# Binding a Bacteroidota helix-turn-helix regulator

The target is a helix-turn-helix (HTH) transcriptional regulator from Bacteroidota, or possibly one domain of it. Its binding site is mostly helical, with aromatic and aliphatic side chains alongside charged ones.

Target sequence: MKLVEAKAAFIQTWARLGTEWGISRSMAQVHALLLVSDKALSTEDVMQELQISRGNANMNLRELVTWNLLYRELVPGERREFFRAEKDIWEVAKRIARERKRRELEPLLRELDVLKQVDDPAEPGAQSFVHTVQDIRGFVAKADKGLERMLQADENWFFGTILKLLK

The starting design is an 88-residue minibinder with two helices.

Starting sequence: MSEEEEEEEIEEIRTEIILLLIKAFHNFFEILQILVKIVKSKSNGGDDIEELLKRFISKMKGFMSDLKEVKRAAKELNELEEEEEEEE

The predicted pose of the binder on its target:
Amino acid sequence: MKLVEAKAAFIQTWARLGTEWGISRSMAQVHALLLVSDKALSTEDVMQELQISRGNANMNLRELVTWNLLYRELVPGERREFFRAEKDIWEVAKRIARERKRRELEPLLRELDVLKQVDDPAEPGAQSFVHTVQDIRGFVAKADKGLERMLQADENWFFGTILKLLK
Amino acid sequence: MSEEEEEEEIEEIRTEIILLLIKAFHNFFEILQILVKIVKSKSNGGDDIEELLKRFISKMKGFMSDLKEVKRAAKELNELEEEEEEEE
Repeated sequence: MKLVEAKAAFIQTWARLGTEWGISRSMAQVHALLLVSDKALSTEDVMQELQISRGNANMNLRELVTWNLLYRELVPGERREFFRAEKDIWEVAKRIARERKRRELEPLLRELDVLKQVDDPAEPGAQSFVHTVQDIRGFVAKADKGLERMLQADENWFFGTILKLLK
Repeated sequence: MSEEEEEEEIEEIRTEIILLLIKAFHNFFEILQILVKIVKSKSNGGDDIEELLKRFISKMKGFMSDLKEVKRAAKELNELEEEEEEEE
């Protein structure tokens, strides 16, 4: 297989897997291109390589920087912005999980806090409902803290210690 | 198997585990979102609780399957690393 064909196949595969990870297909395609590139790419490079609009490229590049999956790189003598991907897959996994935690898990905790504020606590069923919401909130909060601890894990510590305990 | 081939296999299995963990986290986040939607549906007189429960069960099965795959890959990795230690 030629290198060009292998890179194209990787981009398609990564885009498909990215949706299984909760990343949009468009965002995953841009990410994959930067992952397989041996140099920093400009917005125009991304537009040309993926055959997408400037708006689409800009939106996805900005989101990927927000997720800490890309870095902005200043090239001396160039006015254009260039981008480079984080190549460490362990770091990529942790950064994806961290952003999803911030965007999705933390708002769920706030939503559960709103749901337990009933107008009439004496209404039949109200205390049982609030108790149920409080139990669910407790579970979600424990998941949030557990994930935060996992996001601080070193790769060698994880594979060398945690996974060996699964015997 | 050469030392280089064994190191490549170890890295492939580590990468597989990392990708499975990302997928497992996604399914877990979906489960939590569905759980909250179920609570909201009961609070508001829930229109589509049966569909939400079907989605919940589906995502739970996916999550459990991902964890089983992590366990399988972890055992394979441990076996390869134990073989390497014995050769030293």

All structures and binding effects here come from computation, not experiment. Each mutant is made from and compared with the template, the best design so far. Substitutions always refer to the binder.

## 1. F25I

What does F25I do in the middle of helix 1?

Result: Predicted binding is essentially unchanged, and the template stays. Phenylalanine packs against the target's A97, L147 and M150, whereas isoleucine only grazes A97 and L147. The ring's extra reach seems dispensable.

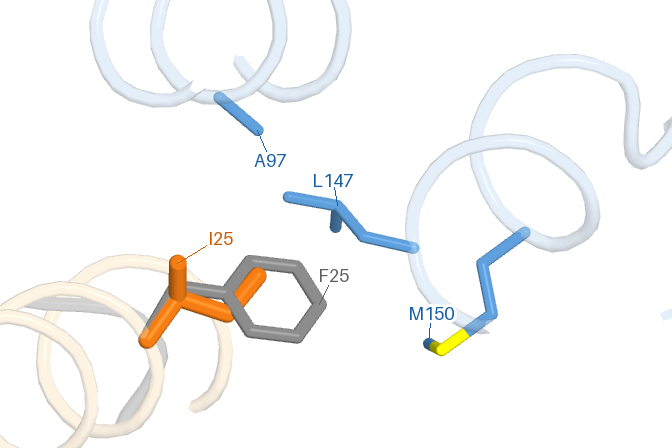
F25I beside target A97, L147 and M150, with the old side chain gray, the new one orange and target residues blue. Each close-up shows one of several predicted models, with close polar atoms joined by dashes; the description keeps to bonds found in a majority of the models.

## 2. L35Y

How does L35Y, farther along helix 1, fare?

Result: It is predicted to destabilize the complex and is dropped. Both side chains rest on the target's I136, but the binder's F29 loses contact with target L105. The bulkier, more polar tyrosine may disturb the helix's seating.

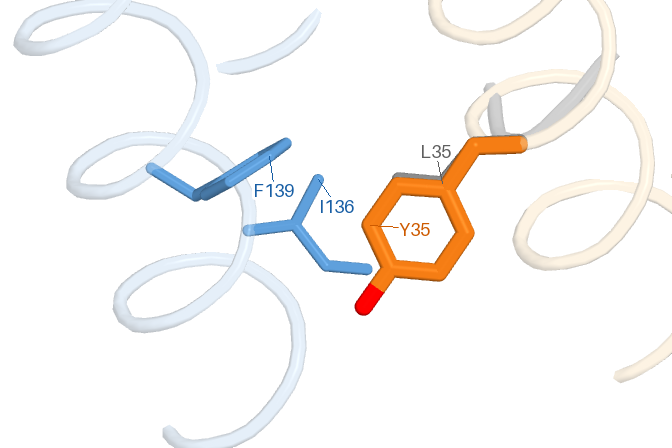
L35Y with target I136 and F139.

## 3. E85D

What follows from E85D, near the end of helix 2?

Result: The calculation has no real preference, so E85 remains. Glutamate only brushes the target's K164, and the shorter aspartate makes no lasting contact. There is apparently little to lose here.

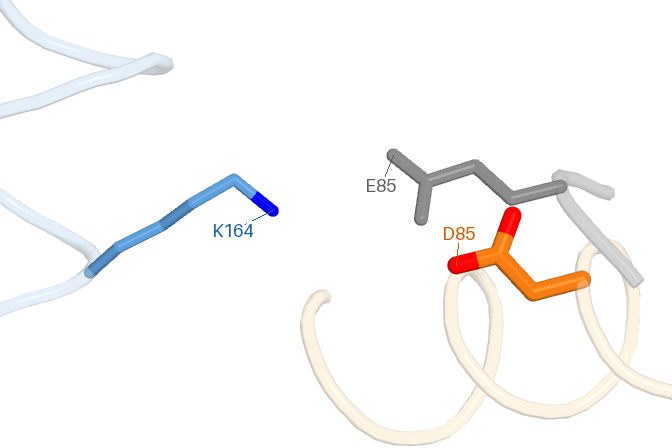
E85D with target K164.

## 4. A74Y

What is the effect of A74Y in helix 2?

Result: It is strongly disfavored by the calculation and discarded. Alanine sits against the target's L163, while the mutant cannot be placed with confidence. A large ring may not fit where a methyl group does, though no reliable structure confirms this.

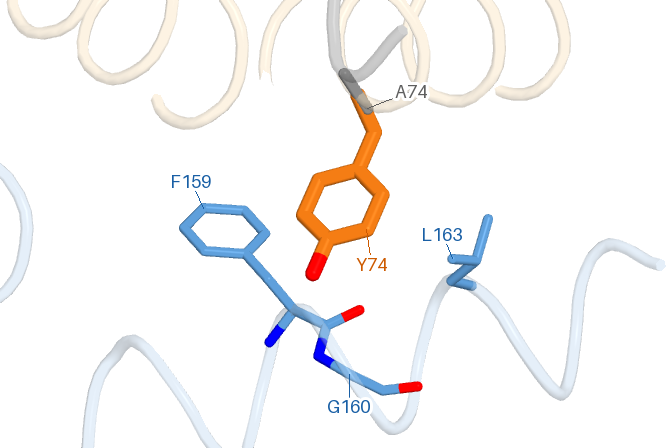
A74Y with target F159, G160 and L163.

## 5. N78M

What happens with N78M, a turn farther along?

Result: Predicted binding holds level, and the template stands. Asparagine lies against the target's K164, whereas methionine reaches L163, L166 and K167. The binder's R14 gains a hydrogen bond to target N156, but binder A74 leaves L163 and binder E81 loses its salt bridge to K164. These changes may cancel.

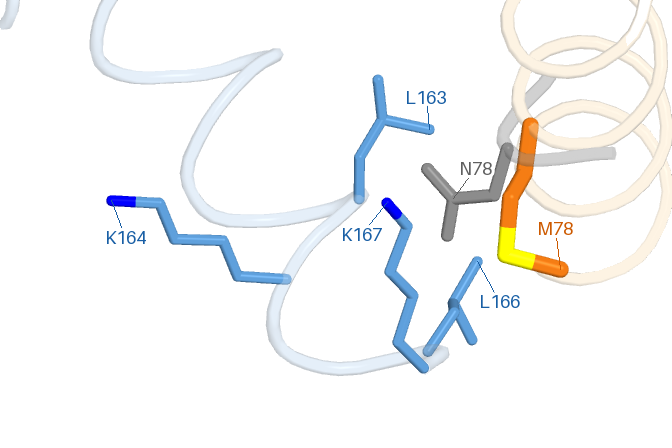
N78M with target L163, K164, L166 and K167.

## 6. Q33K

How does Q33K in helix 1 affect the complex?

Result: It is predicted to stabilize the complex, and this mutant becomes the template. Glutamine's hydrogen bond to the target's E104 becomes a salt bridge, and packing on L108 persists. The binder's E30 also pairs with target R100.

These charge pairs seem to outweigh the drawbacks: K33 lies near the positive R100, E30 lies near the negative E104, and binder E81 loses its bridge to target K164.

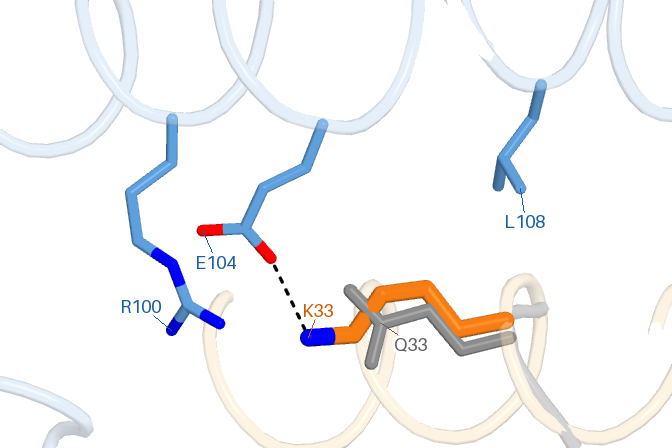
Q33K with target R100, E104 and L108.

## 7. F29I

What does F29I do one turn before K33?

Result: Predicted binding is stronger, so F29I joins Q33K in the template. Phenylalanine contacts the target's R100, K101, L105 and L147, while isoleucine contacts E104 and L105. The binder's F25 gains target R100 and loses M150, and binder K23 loses its salt bridge to E20 and its packing on W21.

The contacts alone do not explain the gain. A compact, branched side chain may simply fit more comfortably.

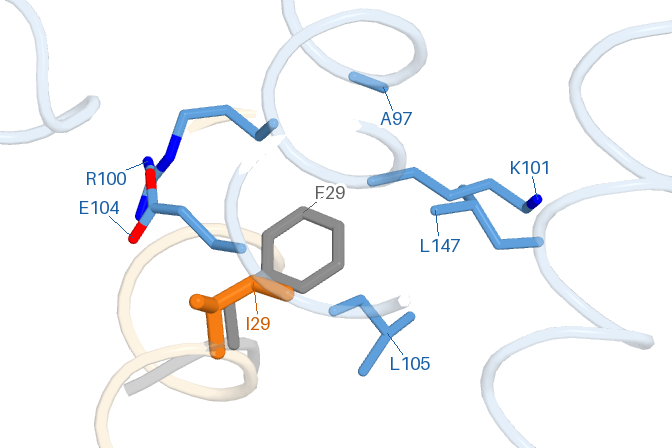
F29I with target A97, R100, K101, E104, L105 and L147.

## 8. V39N

How does V39N, late in helix 1, compare?

Result: Predicted binding is much weaker, and valine stays. It packs on the target's L115 and F129, of which asparagine keeps only F129. The binder's S43 also loses F129, and binder I29 shifts from target L105 to R100. A polar amide is probably costly in this oily patch, which offers it little hydrogen bonding.

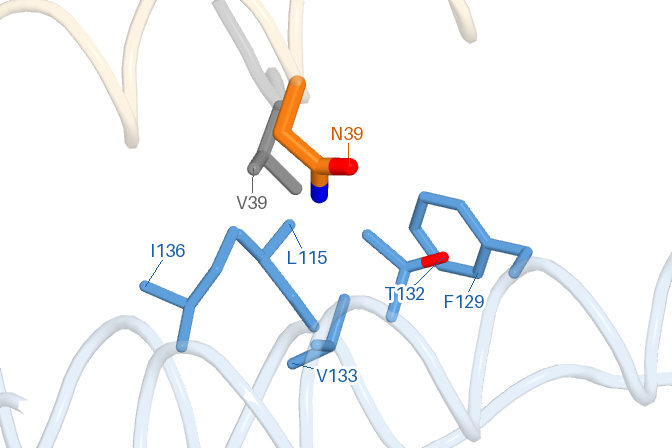
V39N with target L115, F129, T132, V133 and I136.

## 9. K23I+I29H

What comes of K23I+I29H, both in helix 1?

Result: The pair is predicted to destabilize the complex severely, and neither is kept. In the template, K23 lies against the target's E20, and I29 against E104 and L105. The mutant has no reliable bound arrangement. Removing a positive charge beside E20 or bringing a polar ring toward L105 could be responsible, but the effects cannot be separated.

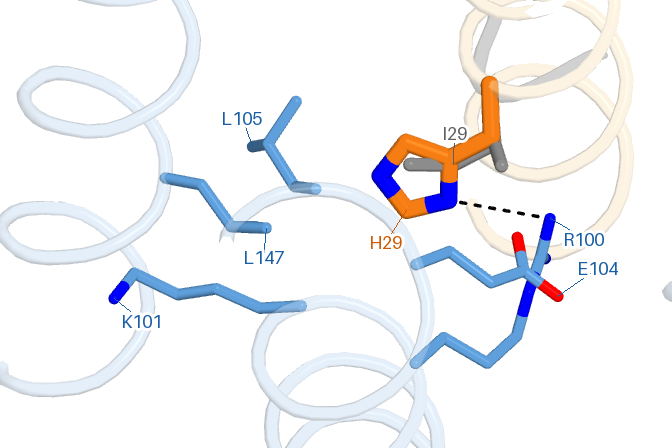
I29H with target R100, K101, E104, L105 and L147.

## 10. I29F+K33R

How does the combination I29F+K33R perform?

Result: The calculation strongly disfavors it, leaving the template intact. Phenylalanine regains the target's R100, K101 and L147, while the binder's F25 loses R100. Arginine only skims target E104 and L108, without lysine's salt bridge.

Mutant 7 suggests that restoring phenylalanine accounts for some of the loss. The missing bridge may add to it, although arginine is not tested alone.

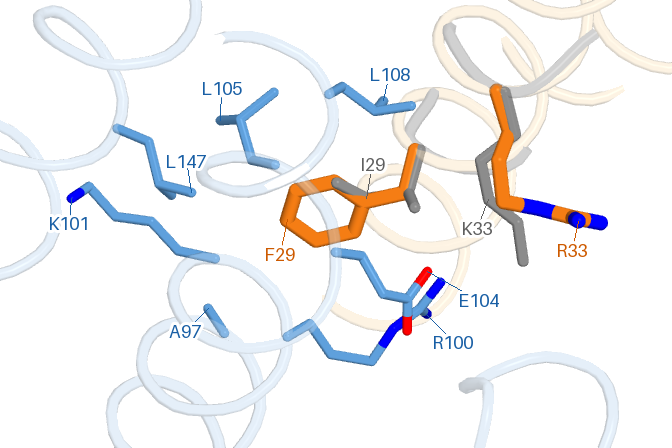
I29F+K33R with target A97, R100, K101, E104, L105, L108 and L147.

## 11. F28Y+V39G

What does F28Y+V39G do to helix 1's interface?

Result: Predicted binding is far weaker, and both substitutions are dropped. Tyrosine keeps phenylalanine's contacts with the target's F139 and A143, but brings a hydroxyl into nonpolar surroundings. Glycine gives up target L115, hardly reaches F129 and generally weakens helices. Either could contribute.

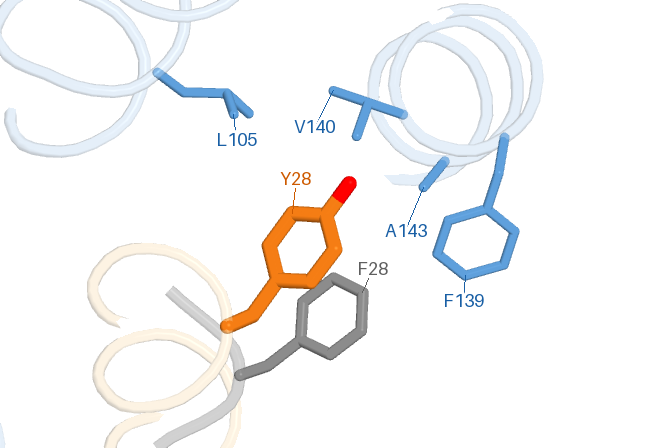
F28Y with target L105, F139, V140 and A143.

## 12. I22L+S43K

What is the outcome of I22L+S43K, at well-separated points on helix 1?

Result: The calculation favors the pair, and both enter the template. Leucine retains the target's W21 and A93 and adds I96. Lysine keeps serine's contact with target F129, packs on L115, and hydrogen-bonds to the backbone of L115 and Q117. The binder's I29 meanwhile trades target L105 for R100.

Lysine's long chain suits this spot, where an oily surface adjoins available backbone oxygens. Still, both substitutions add contacts, so neither can take sole credit.

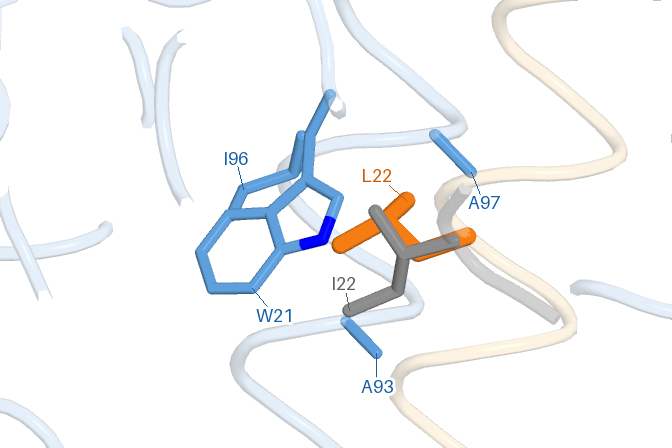
I22L with target W21, A93, I96 and A97.

## 13. H26N

What does H26N change, a turn after L22?

Result: Predicted binding is about the same, so histidine remains. Both residues hydrogen-bond to the target's R100 and pack on E20 and W21. Asparagine loses G22 but adds a hydrogen bond to E20's backbone, while binder L32 loses target V140. The two polar side chains appear to do much the same job.

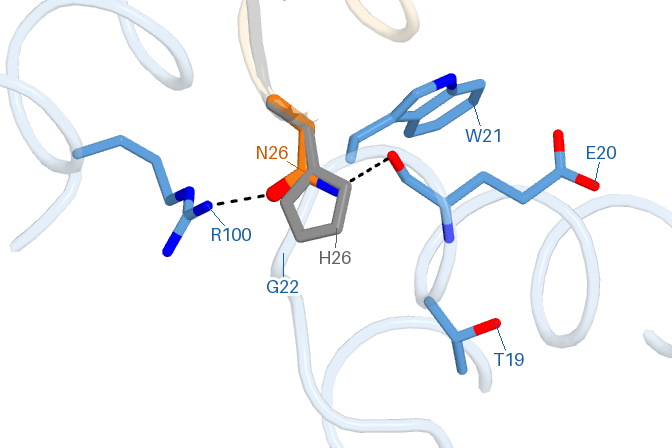
H26N with target T19, E20, W21, G22 and R100.

## 14. R14K

What is the effect of R14K, early in helix 1?

Result: It is neutral in the calculation and is not adopted. Lysine preserves packing on the target's F159 but lacks arginine's salt bridge to E155 and hydrogen bond to N156. Binder L32 again loses target V140. The polar links seem to add little, perhaps because water competes for them.

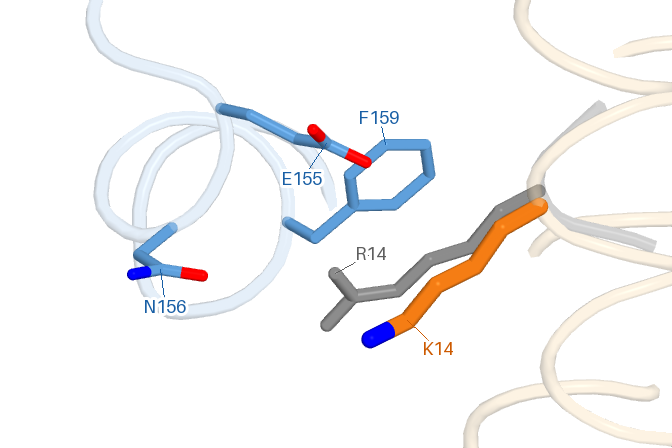
R14K with target E155, N156 and F159.

## 15. K42I

How does K42I, next to K43, fare?

Result: Predicted stability hardly moves, and the template is retained. Lysine has no persistent target contact, while isoleucine packs on the target's F129. Binder K43 also gains a hydrogen bond to the backbone of target V114. These added contacts bring no clear predicted benefit.

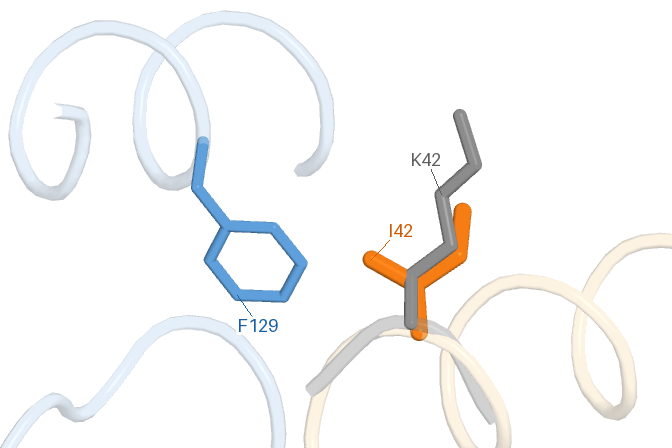
K42I with target F129.

## 16. V39A

What happens with V39A in helix 1?

Result: Predicted binding is comparable, and V39 stays. Valine's packing on the target's L115 and F129 gives way to light contact with these and with V133 and I136. Binder V36 loses target E111.

Since alanine is tolerated and asparagine is not, nonpolar character seems to matter more than bulk. Alanine also supports helices, unlike the glycine in mutant 11.

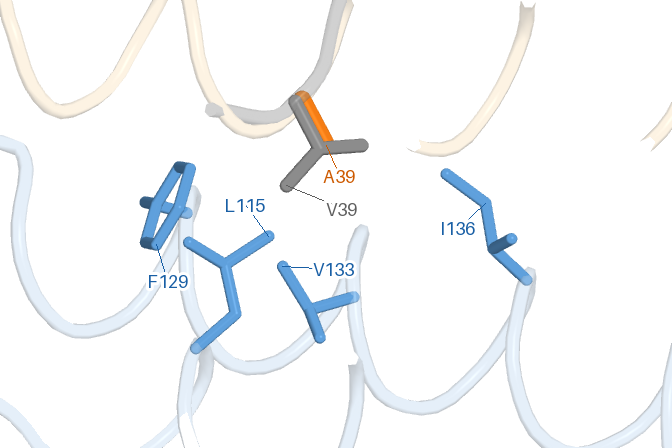
V39A with target L115, F129, V133 and I136.

## What this target wants

The best design is mutant 12, carrying I22L+F29I+Q33K+S43K. Its modelled interface is confident, and its predicted binding is much stronger than the starting design's.

Final sequence: MSEEEEEEEIEEIRTEIILLLLKAFHNFIEILKILVKIVKSKKNGGDDIEELLKRFISKMKGFMSDLKEVKRAAKELNELEEEEEEEE

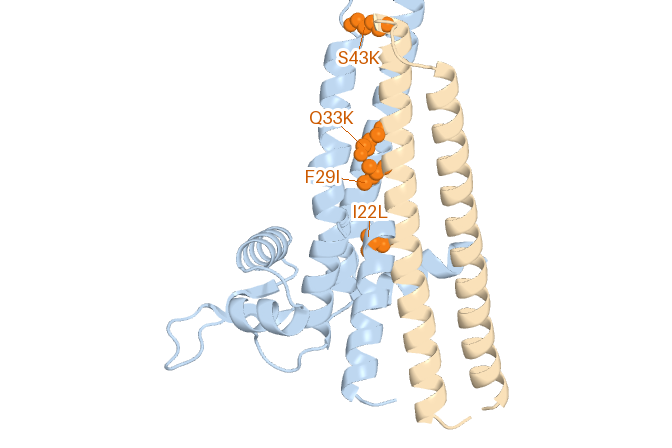
The whole final complex, with the target pale blue, the binder pale orange and side chains that differ from the start as orange spheres.

The predictions favor a long nonpolar face on helix 1. Binder I17, I18, L19, L21 and L22 cover the target region around W21, W90, F158 and F159. Binder F25, F28, L32, L35, V36 and V39 continue along target L147, F139, I136, L112 and F129. Helix 2 adds A74 and L77 against target L163 and F159.

Within that face, the calculation prefers isoleucine to phenylalanine at binder position 29, and accepts valine or alanine at 39. Alongside it, lysine at 33 is favored opposite target E104, and either histidine or asparagine at 26 can hydrogen-bond to R100. Leucine at 22 and lysine at 43 are favored as a pair. The substitutions tried at 14, 25, 42, 78 and 85 make little predicted difference.

The predictions argue against tyrosine at binder positions 35 and 74, asparagine at 39, and the combinations K23I+I29H, I29F+K33R and F28Y+V39G. Overall, they favor modestly sized nonpolar side chains at the sensitive packing positions, with lysines placed to reach the target's E104 and the backbone near Q117.